# Minibinder changes against a bacterial DUF262 domain-containing protein

An aspartate at the end of a strand sits in the middle of this site on a bacterial DUF262 domain-containing protein, with an arginine nearby and nonpolar patches around it. The binder is a 63-residue helical protein. All structures and binding outcomes here are model predictions, not measurements.

Target: MATLQQELIVRGEQVERVFINYQDKKYVVNRQYQRKLIWTIEEKQNFIDSIIKGFPIPIILLAEPLGRKDGTLEIIDGMQRMNAIMSFISNDFSFNGFYFDLNTFATTKDLLDRGVIDQKMPLLDRSQCLAIASYPVPLSIYEAAERDSVEEVFRRSVQAN

Starting binder: MSLEEKLREVLRKELKREGYDDEYIEFIMNNPELSEILLQNYLQYYKSFGYSDDEIIEIVKKR

A model of the two together, with the target as the first chain:
């Protein structure tokens, strides 16, 4: 039986924490979804603009299989939104010609110091970087009724057809 | 189409915009719990800007 509403707690998680969790592999994105990263740079920039301005964004839906507490969450919806945020922080694209300042929080500074990410110039204003880092990403966590991941259930249903 | 059917089409269009293929979209749409959760999440998002159900349907349809 499907599990009802009380597994659906929406919480705001600051972008800084989301980035840490993403780097720690806490958010699982299968290779099929990675091949479907289809937002243009302009679409990603428009999304970053919304975050800087403090506008609401659509809720990212994550799933945790019932009874499995390994600390990972599967992205059910919001792959493009997650990628836009993570890739901007990682300096993959600019906003109005400016790049996220990797000194904004400890994790990005550590990646910079270790040479994992290179800082591109010029730097986005400090107040805008702080607005991004502290933005509360709306996450909804769905506790699935089954022990198998939603992706695995999907894969089996496609094979049966 | 009923209002319910039009709103479920909003969800389908949002999932397509997120880059999911038709097979995955249909799997989601045929899961009553997941599809309702996702639909309510998107409706809540649009309603935070003050849009009515009818306005949401038109915005998504024309996009």
């Amino acid at each position: 039986m499907a599990t009802l509403q009380q597994e659906l707690i929406v919480r705001g998680e600051q972008v800084e924490r989301v980035f840490i969790n993403y780097q720690d592999k806490k958010y699982v994105v299968n290779r099929q979804y990675q091949r479907k990263l289809i937002w243009t740079i302009e679409e990603k920039q428009n999304f970053i603009d919304s975050i800087i301005k403090g506008f609401p964004i659509p809720i990212i839906l994550l799933a945790e299989p019932l009874g499995r507490k390994d600390g990972t969450l599967e992205i059910i919806d919001g792959m493009q939104r997650m990628n836009a945020i993570m890739s901007f922080i990682s300096n993959d694209f600019s906003f109005n010609g400016f790049y996220f300042d990797l000194n904004t929080f400890a994790t990005t500074k550590d990646l910079l110091d270790r040479g994992v990410i290179d800082q591109k110039m010029p730097l986005l204003d400090r107040s805008q970087c702080l607005a991004i880092a502290s933005y509360p990403v709306p996450l909804s966590i769905y506790e699935a009724a089954e022990r198998d991941s939603v992706e695995e259930v999907f894969r089996r249903s496609v094979q049966a057809n | 189409m009923s209002l319910e059917e039009k709103l479920r089409e909003v969800l389908r269009k949002e999932l397509k915009r997120e880059g999911y293929d038709d097979e995955y979209i249909e799997f989601i749409m045929n899961n009553p719990e997941l599809s309702e959760i996702l639909l309510q999440n998107y409706l809540q998002y649009y309603k935070s800007f003050g849009y009515s159900d009818d306005e949401i349907i038109e915005i998504v349809k024309k996009r």

Each variant is built on the baseline, the best design so far, and compared with it.

## Y20->W, Y24->M, E33->Y, I37->W

The binder with Y20->W, Y24->M, E33->Y and I37->W is expected to bind less avidly than the baseline. In the binder's first loop, W20 keeps the hydrogen bond to the backbone of target I76 but trades target D77 for R35. In helix 2, M24 leaves target Y33 and F154 for V153 and R156. In helix 3, the new tyrosine loses the glutamate's hydrogen bond to target Y142, while W37 gains one to S140. The pose shifts and binder helix 2 comes away from F154, a plausible cost that no single change can be blamed for.

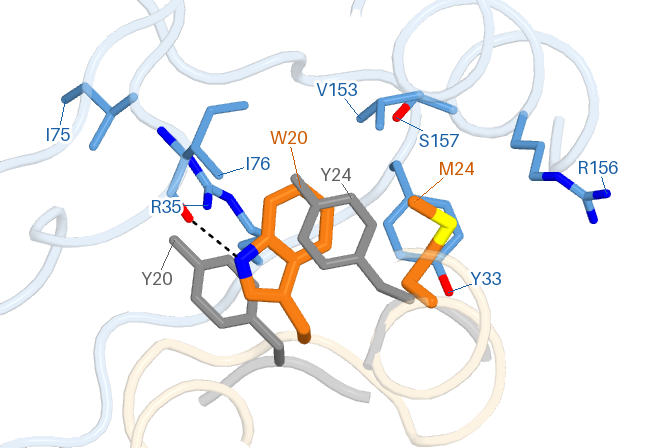
Y20->W and Y24->M near target Y33, R35, I76 and V153, with old side chains gray, new ones orange and target residues blue. Dashes in these pictures mark polar contacts in a single prediction; only those that persist from model to model count as bonds in the text.

## E23->R, L34->H

If the binder is given E23->R and L34->H, it is predicted to bind far worse. Binder E23 rests against target F154, and L34, in helix 3, against target Y142. The variant has no reliable pose, so its contacts cannot be read. A polar histidine may suit the leucine's nonpolar surroundings poorly.

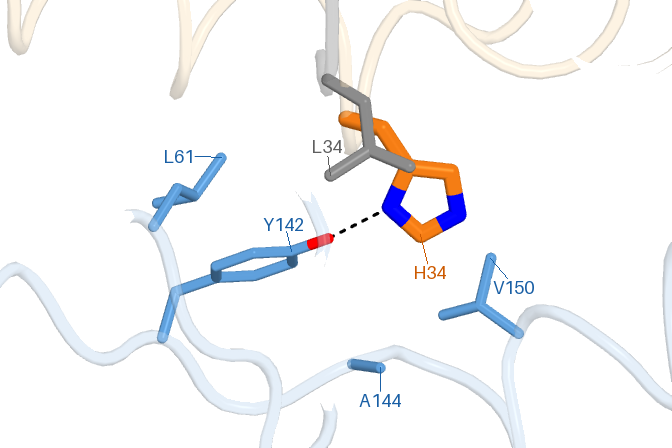
L34->H near target L61, Y142 and V150.

## Y20->A, E33->R, L34->T, L38->V

In this binder, Y20->A, E33->R, L34->T and L38->V together sharply reduce predicted binding. No dependable complex emerges. The changes shrink binder side chains that cover target Y33, D77, Y142 and L61, and reverse a charge near target E7. Lost packing is a reasonable but unisolated cause.

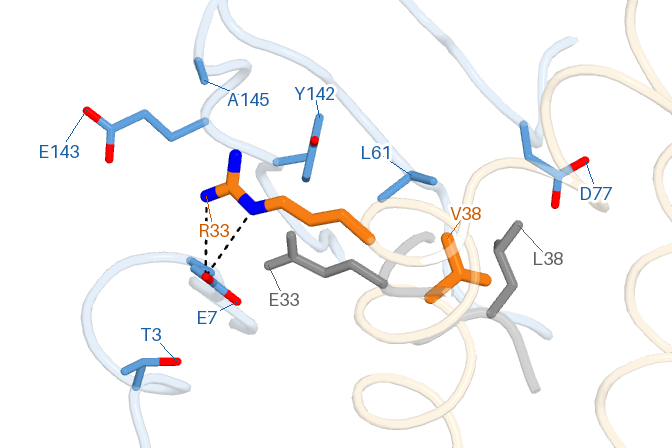
E33->R and L38->V near target E7, L61, D77 and Y142.

## L15->M, E18->M

The variant with L15->M and E18->M is predicted to be a much weaker binder than the baseline. Its placement is uncertain. In binder helix 1, L15 only grazes target D77, whereas E18 forms a salt bridge with target R81 and hydrogen bonds to the backbone of M79 and Q80. A methionine side chain can replace neither interaction.

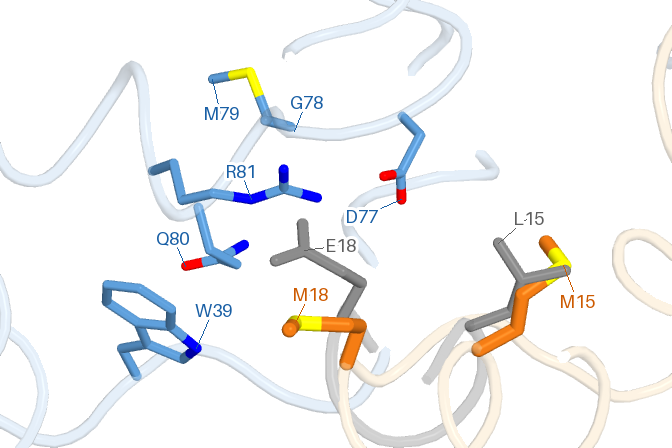
E18->M and L15->M near target D77, M79, Q80 and R81.

## L38->F

Predicted affinity after L38->F stands far below that of the baseline. Binder L38 fits against target L61 and D77, and with phenylalanine the model finds no convincing pose. The rigid ring may be too large for this space.

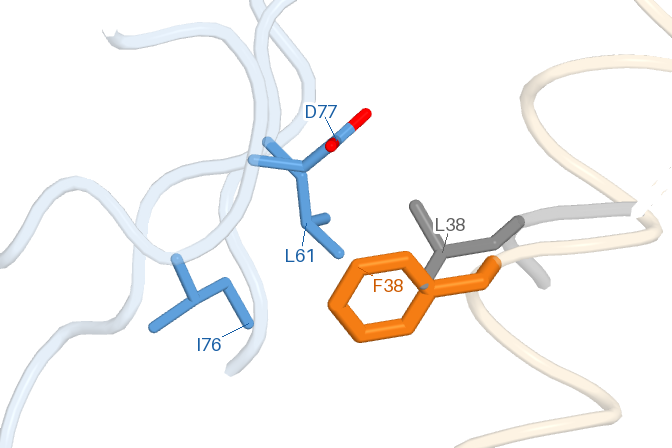
L38->F near target L61, I76 and D77.

## L15->A, N41->D

Modelled engagement of the target wanes with L15->A and N41->D. Binder A15 still skims target D77. In helix 3, D41 leaves target I59 for V10 and S140, hydrogen-bonding to the serine. The pose moves, separating binder Y20 and Y24 from target Y33, and that loss may outweigh the new bond.

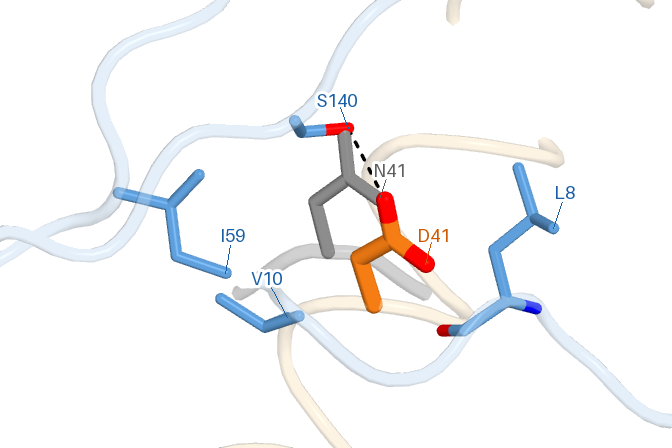
N41->D near target V10, I59 and S140, with the old binder laid onto the new pose.

## Y45->E, F49->M

The binder with Y45->E and F49->M is expected to bind far less avidly than the baseline. In helix 3, binder Y45 covers the target's P56, I57 and P58 loop, and F49 meets P56. The variant cannot be placed reliably. Aromatic rings stack well against prolines, so removing both and adding a charge probably spoils this patch.

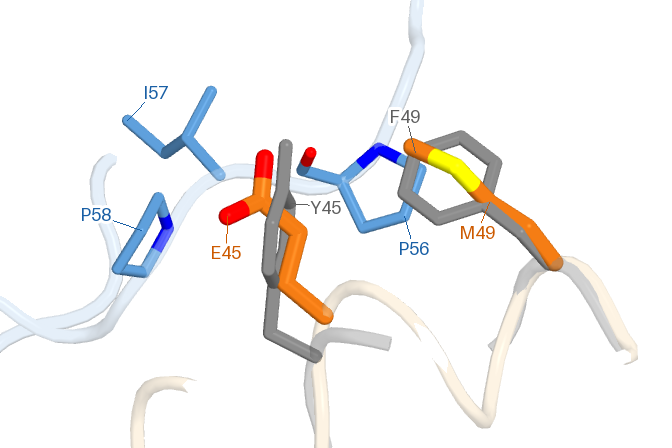
Y45->E and F49->M near target P56, I57 and P58.

## Y42->Q, Y45->M

If given Y42->Q and Y45->M, the binder is predicted to bind worse. In helix 3, binder Y42 lies against target P58 and hydrogen-bonds to D77 and R81, while Q42 holds no lasting contact. M45 retains the tyrosine's partners in the proline loop. The contacts point to position 42, although either change could contribute.

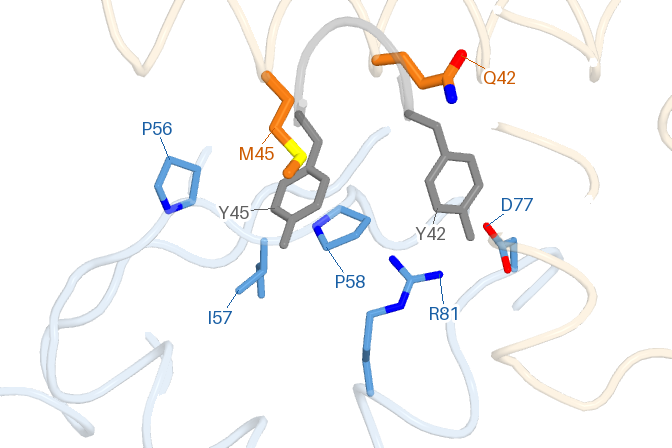
Y45->M and Y42->Q near target P56, P58, D77 and R81.

## E18->M

In this binder, E18->M alone greatly reduces predicted binding. Again no trustworthy pose appears, so this change is enough to account for the earlier result with L15->M. The glutamate's bonds to target R81 and the neighbouring backbone seem to outweigh any repulsion from target D77.

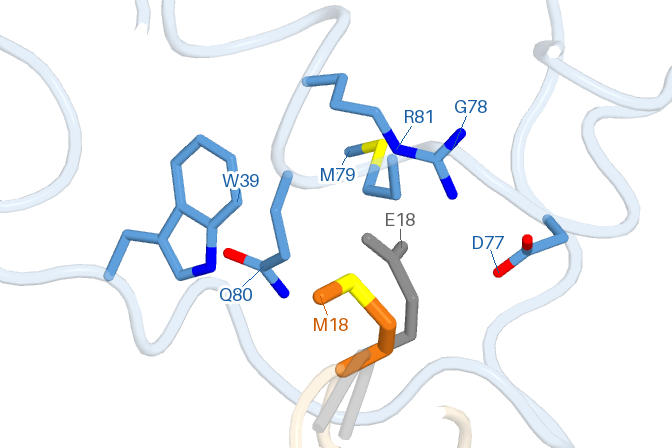
E18->M near target D77, G78, M79, Q80 and R81.

## E23->N

The E23->N variant is predicted to bind about as well as the baseline. Asparagine touches target F154 as glutamate does, and binder D21 picks up target R35. The negative charge here appears dispensable, but the change is not kept.

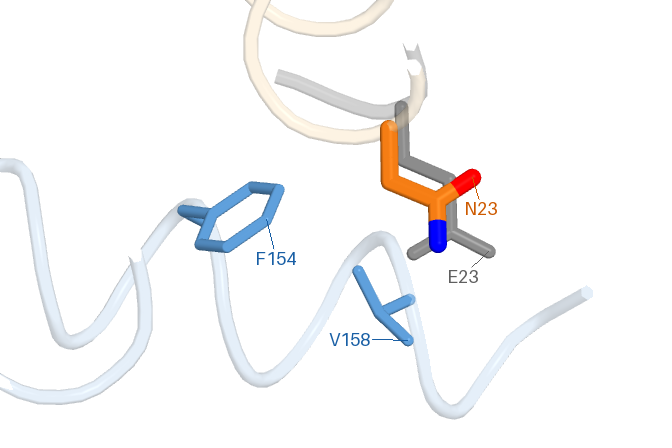
E23->N near target F154 and V158.

## L34->W

Predicted affinity after L34->W falls below that of the baseline. Binder W34 keeps target Y142 and also reaches I76, but binder Y20 loses target Y33. The added bulk may disturb neighbouring packing.

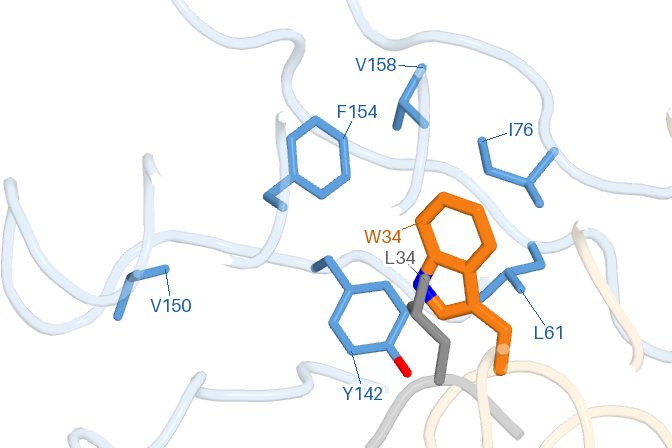
L34->W near target L61, I76, Y142 and V150.

## E33->R

Engagement of the target by the E33->R variant is expected to intensify. Binder E33 sits close to the like charge of target E7. Arginine forms a salt bridge with E7 and still lies against target Y142, though without the hydrogen bond. Turning repulsion into attraction probably explains the gain, which was hidden when this change came with three others. This variant becomes the baseline.

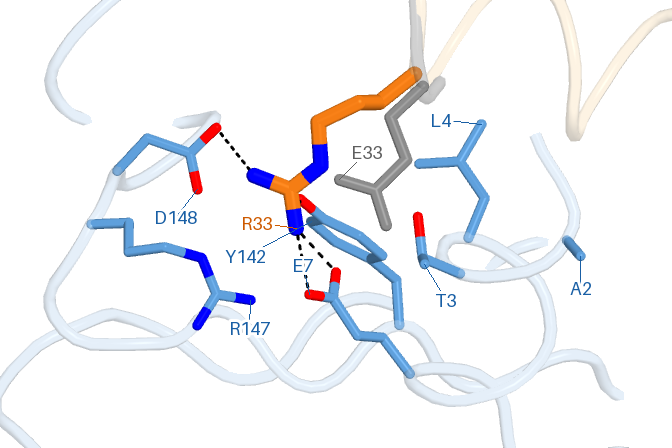
E33->R near target E7, Y142 and D148.

## L38->F, with R33 in place

The binder with L38->F is expected to bind far less avidly than the new baseline. This time a pose is available: binder F38 keeps target D77 but leaves L61 for I76 and F154. Binder Y24 loses its hydrogen bond to the backbone of target I76. Both tests suggest that the ring fits poorly where leucine sits.

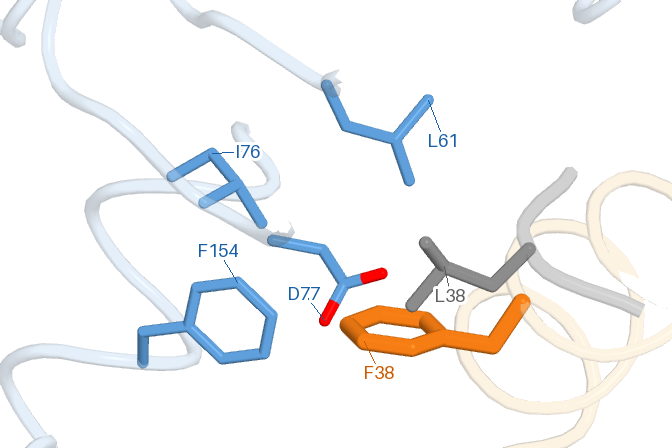
L38->F near target L61, I76, D77 and F154.

## L34->A, Y42->L

Given L34->A and Y42->L, the binder is predicted to bind much worse. Binder L34 nestles against target Y142 and V150, whereas alanine only brushes V150 and V153. L42 makes no stable contact, giving up the tyrosine's hydrogen bonds to target D77 and R81. The pose shifts, plausibly because helix 3 loses support at both positions.

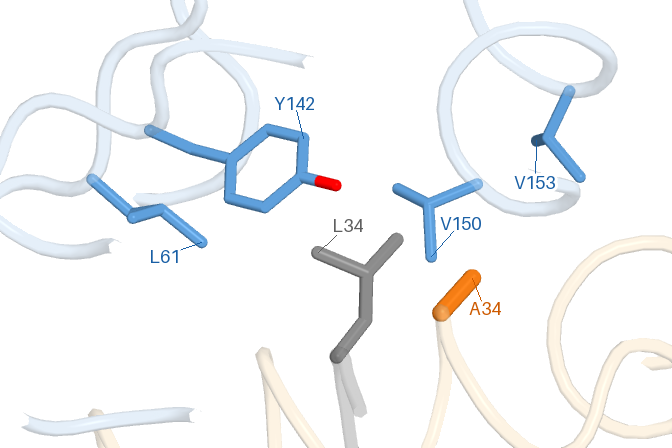
L34->A near target Y142, V150 and V153.

## K16->F, R17->Y, E36->Q, Y45->K

In this binder, K16->F, R17->Y, E36->Q and Y45->K strongly reduce predicted binding. In helix 1, F16 loses a faint contact with target I38, while Y17 settles against target W39 and bonds to it through its own backbone. Position 36 stays off the interface. K45 retains only P58 of the target's proline loop, and binder E18 loses backbone-mediated bonds to target G78 and Q80. Those losses may dominate.

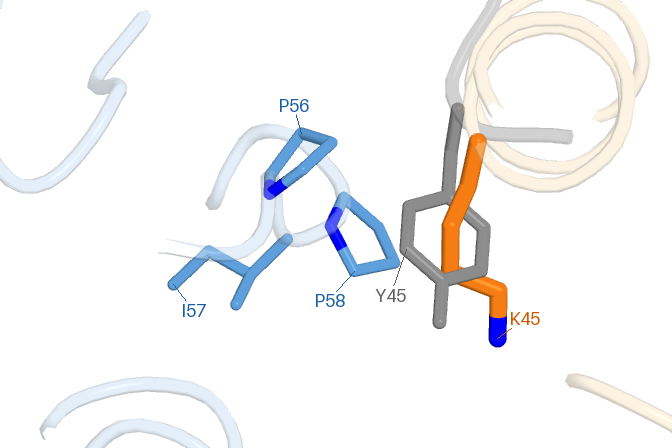
Y45->K near target P56, I57 and P58.

## K16->R, N31->H

The variant with K16->R and N31->H is predicted to be a stronger binder than the baseline. Binder R16 grazes target I38 as lysine does. In the loop before helix 3, N31 has no regular partner, while H31 lightly touches target Y142 and V150. Binder Y20 also trades target Q34 for R35. These small differences do not clearly explain the gain. Both changes carry forward.

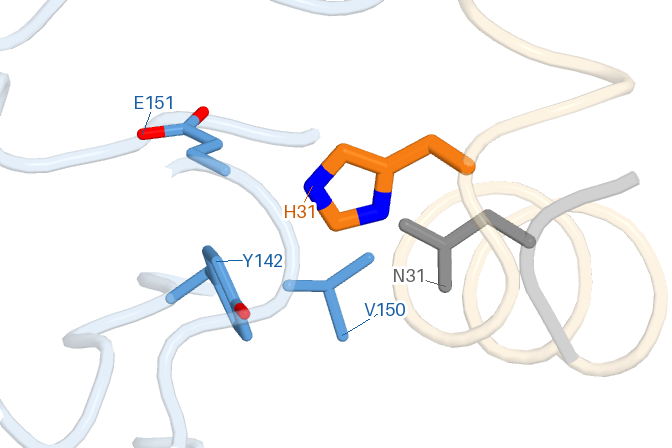
N31->H near target Y142, V150 and E151.

## R17->H, F27->M, K47->R, S48->A

Predicted affinity after R17->H, F27->M, K47->R and S48->A stands above that of the baseline. Binder H17 keeps the backbone hydrogen bond to target W39, rests against that residue and adds a hydrogen bond to target E43. In helix 2, flexible M27 reaches target Y33 and S157 as well as F154, which binder I28 now also meets. R47 stays clear of the target, and A48 only skims target P56. Positions 17 and 27 are the likeliest contributors, though neither is tested alone. All four changes enter the baseline.

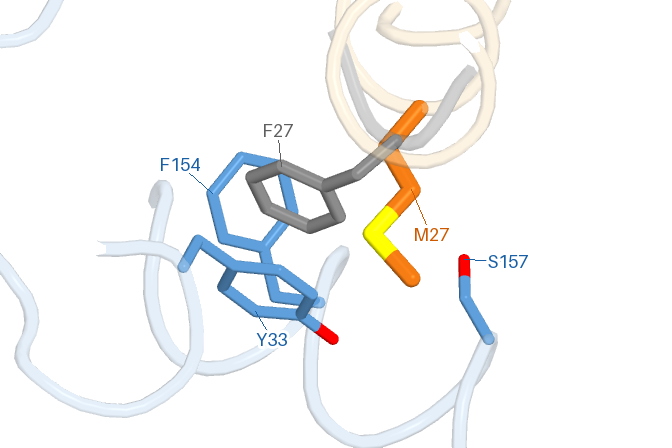
F27->M near target Y33, F154 and S157.

## Y45->I

Modelled engagement by the Y45->I variant wanes. Isoleucine touches the same target residues, P56, I57 and P58, so the partners alone do not explain the drop. A flat ring may cover the prolines better than a branched chain. Binder I28 also loses target F154.

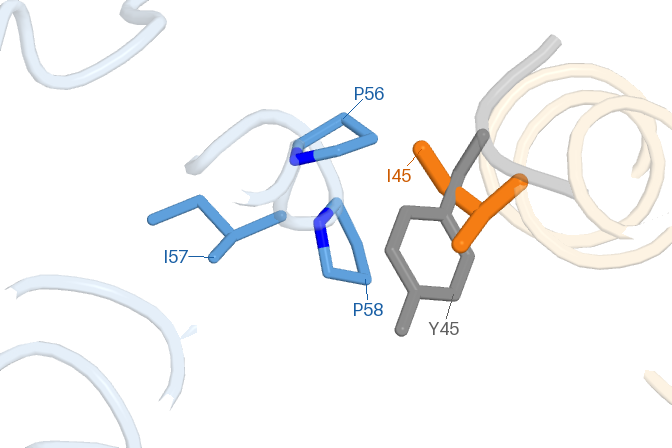
Y45->I near target P56, I57 and P58.

## H17->K, R33->P

The binder with H17->K and R33->P is expected to bind far less avidly than the baseline. K17 loses the hydrogen bonds to target W39 and E43, keeping only glancing contacts. P33 still meets target Y142, but proline removes the positive charge and may distort helix 3. Binder M27, I28 and H31 also lose contacts. The two changes' effects cannot be separated.

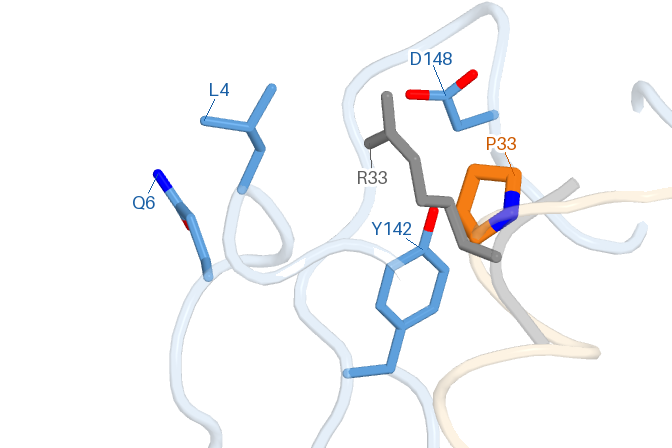
R33->P near target L4, Y142 and D148.

## The best design and what the target wants

The best design carries K16->R, R17->H, F27->M, N31->H, E33->R, K47->R and S48->A. It is predicted to bind far better than the starting binder, with a confidently modelled interface.

Final binder: MSLEEKLREVLRKELRHEGYDDEYIEMIMNHPRLSEILLQNYLQYYRAFGYSDDEIIEIVKKR

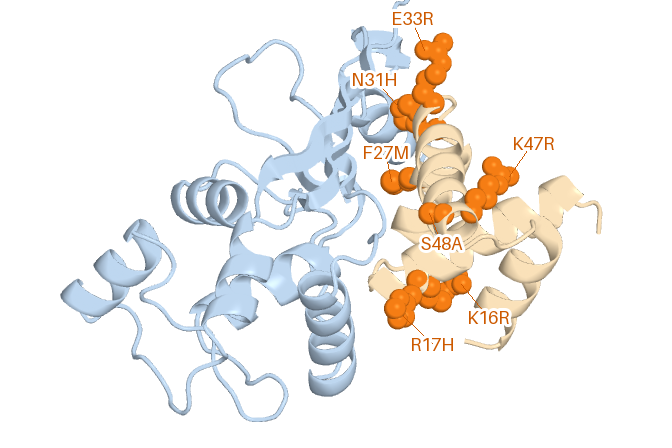
The final complex, with the target pale blue, the binder pale orange and side chains that differ from the start as orange spheres.

The predictions favor a polar centre: glutamate at binder position 18 for target R81 and the G78 to R81 backbone, and tyrosine at 42 for D77 and R81. Binder Y20 and Y24 hydrogen-bond to the backbone of target I76, though neither is changed alone.

Around that centre, they favor well-fitted nonpolar side chains: leucines at binder positions 34 and 38 and isoleucine at 37 against the target's L61 and Y142 surface, and aromatic rings at 45 and 49 over the proline loop. Arginine is preferred to glutamate at 33, although its salt bridge to target E7 does not persist in the final model. Binder H17 by target W39 and E43, M27 by F154, and H31 by Y142 and D148 are favored as parts of combined changes.

The predictions argue against removing the charge at binder position 18, placing large rings at 34 or 38, and replacing the tyrosines at 42 or 45 with smaller or charged side chains.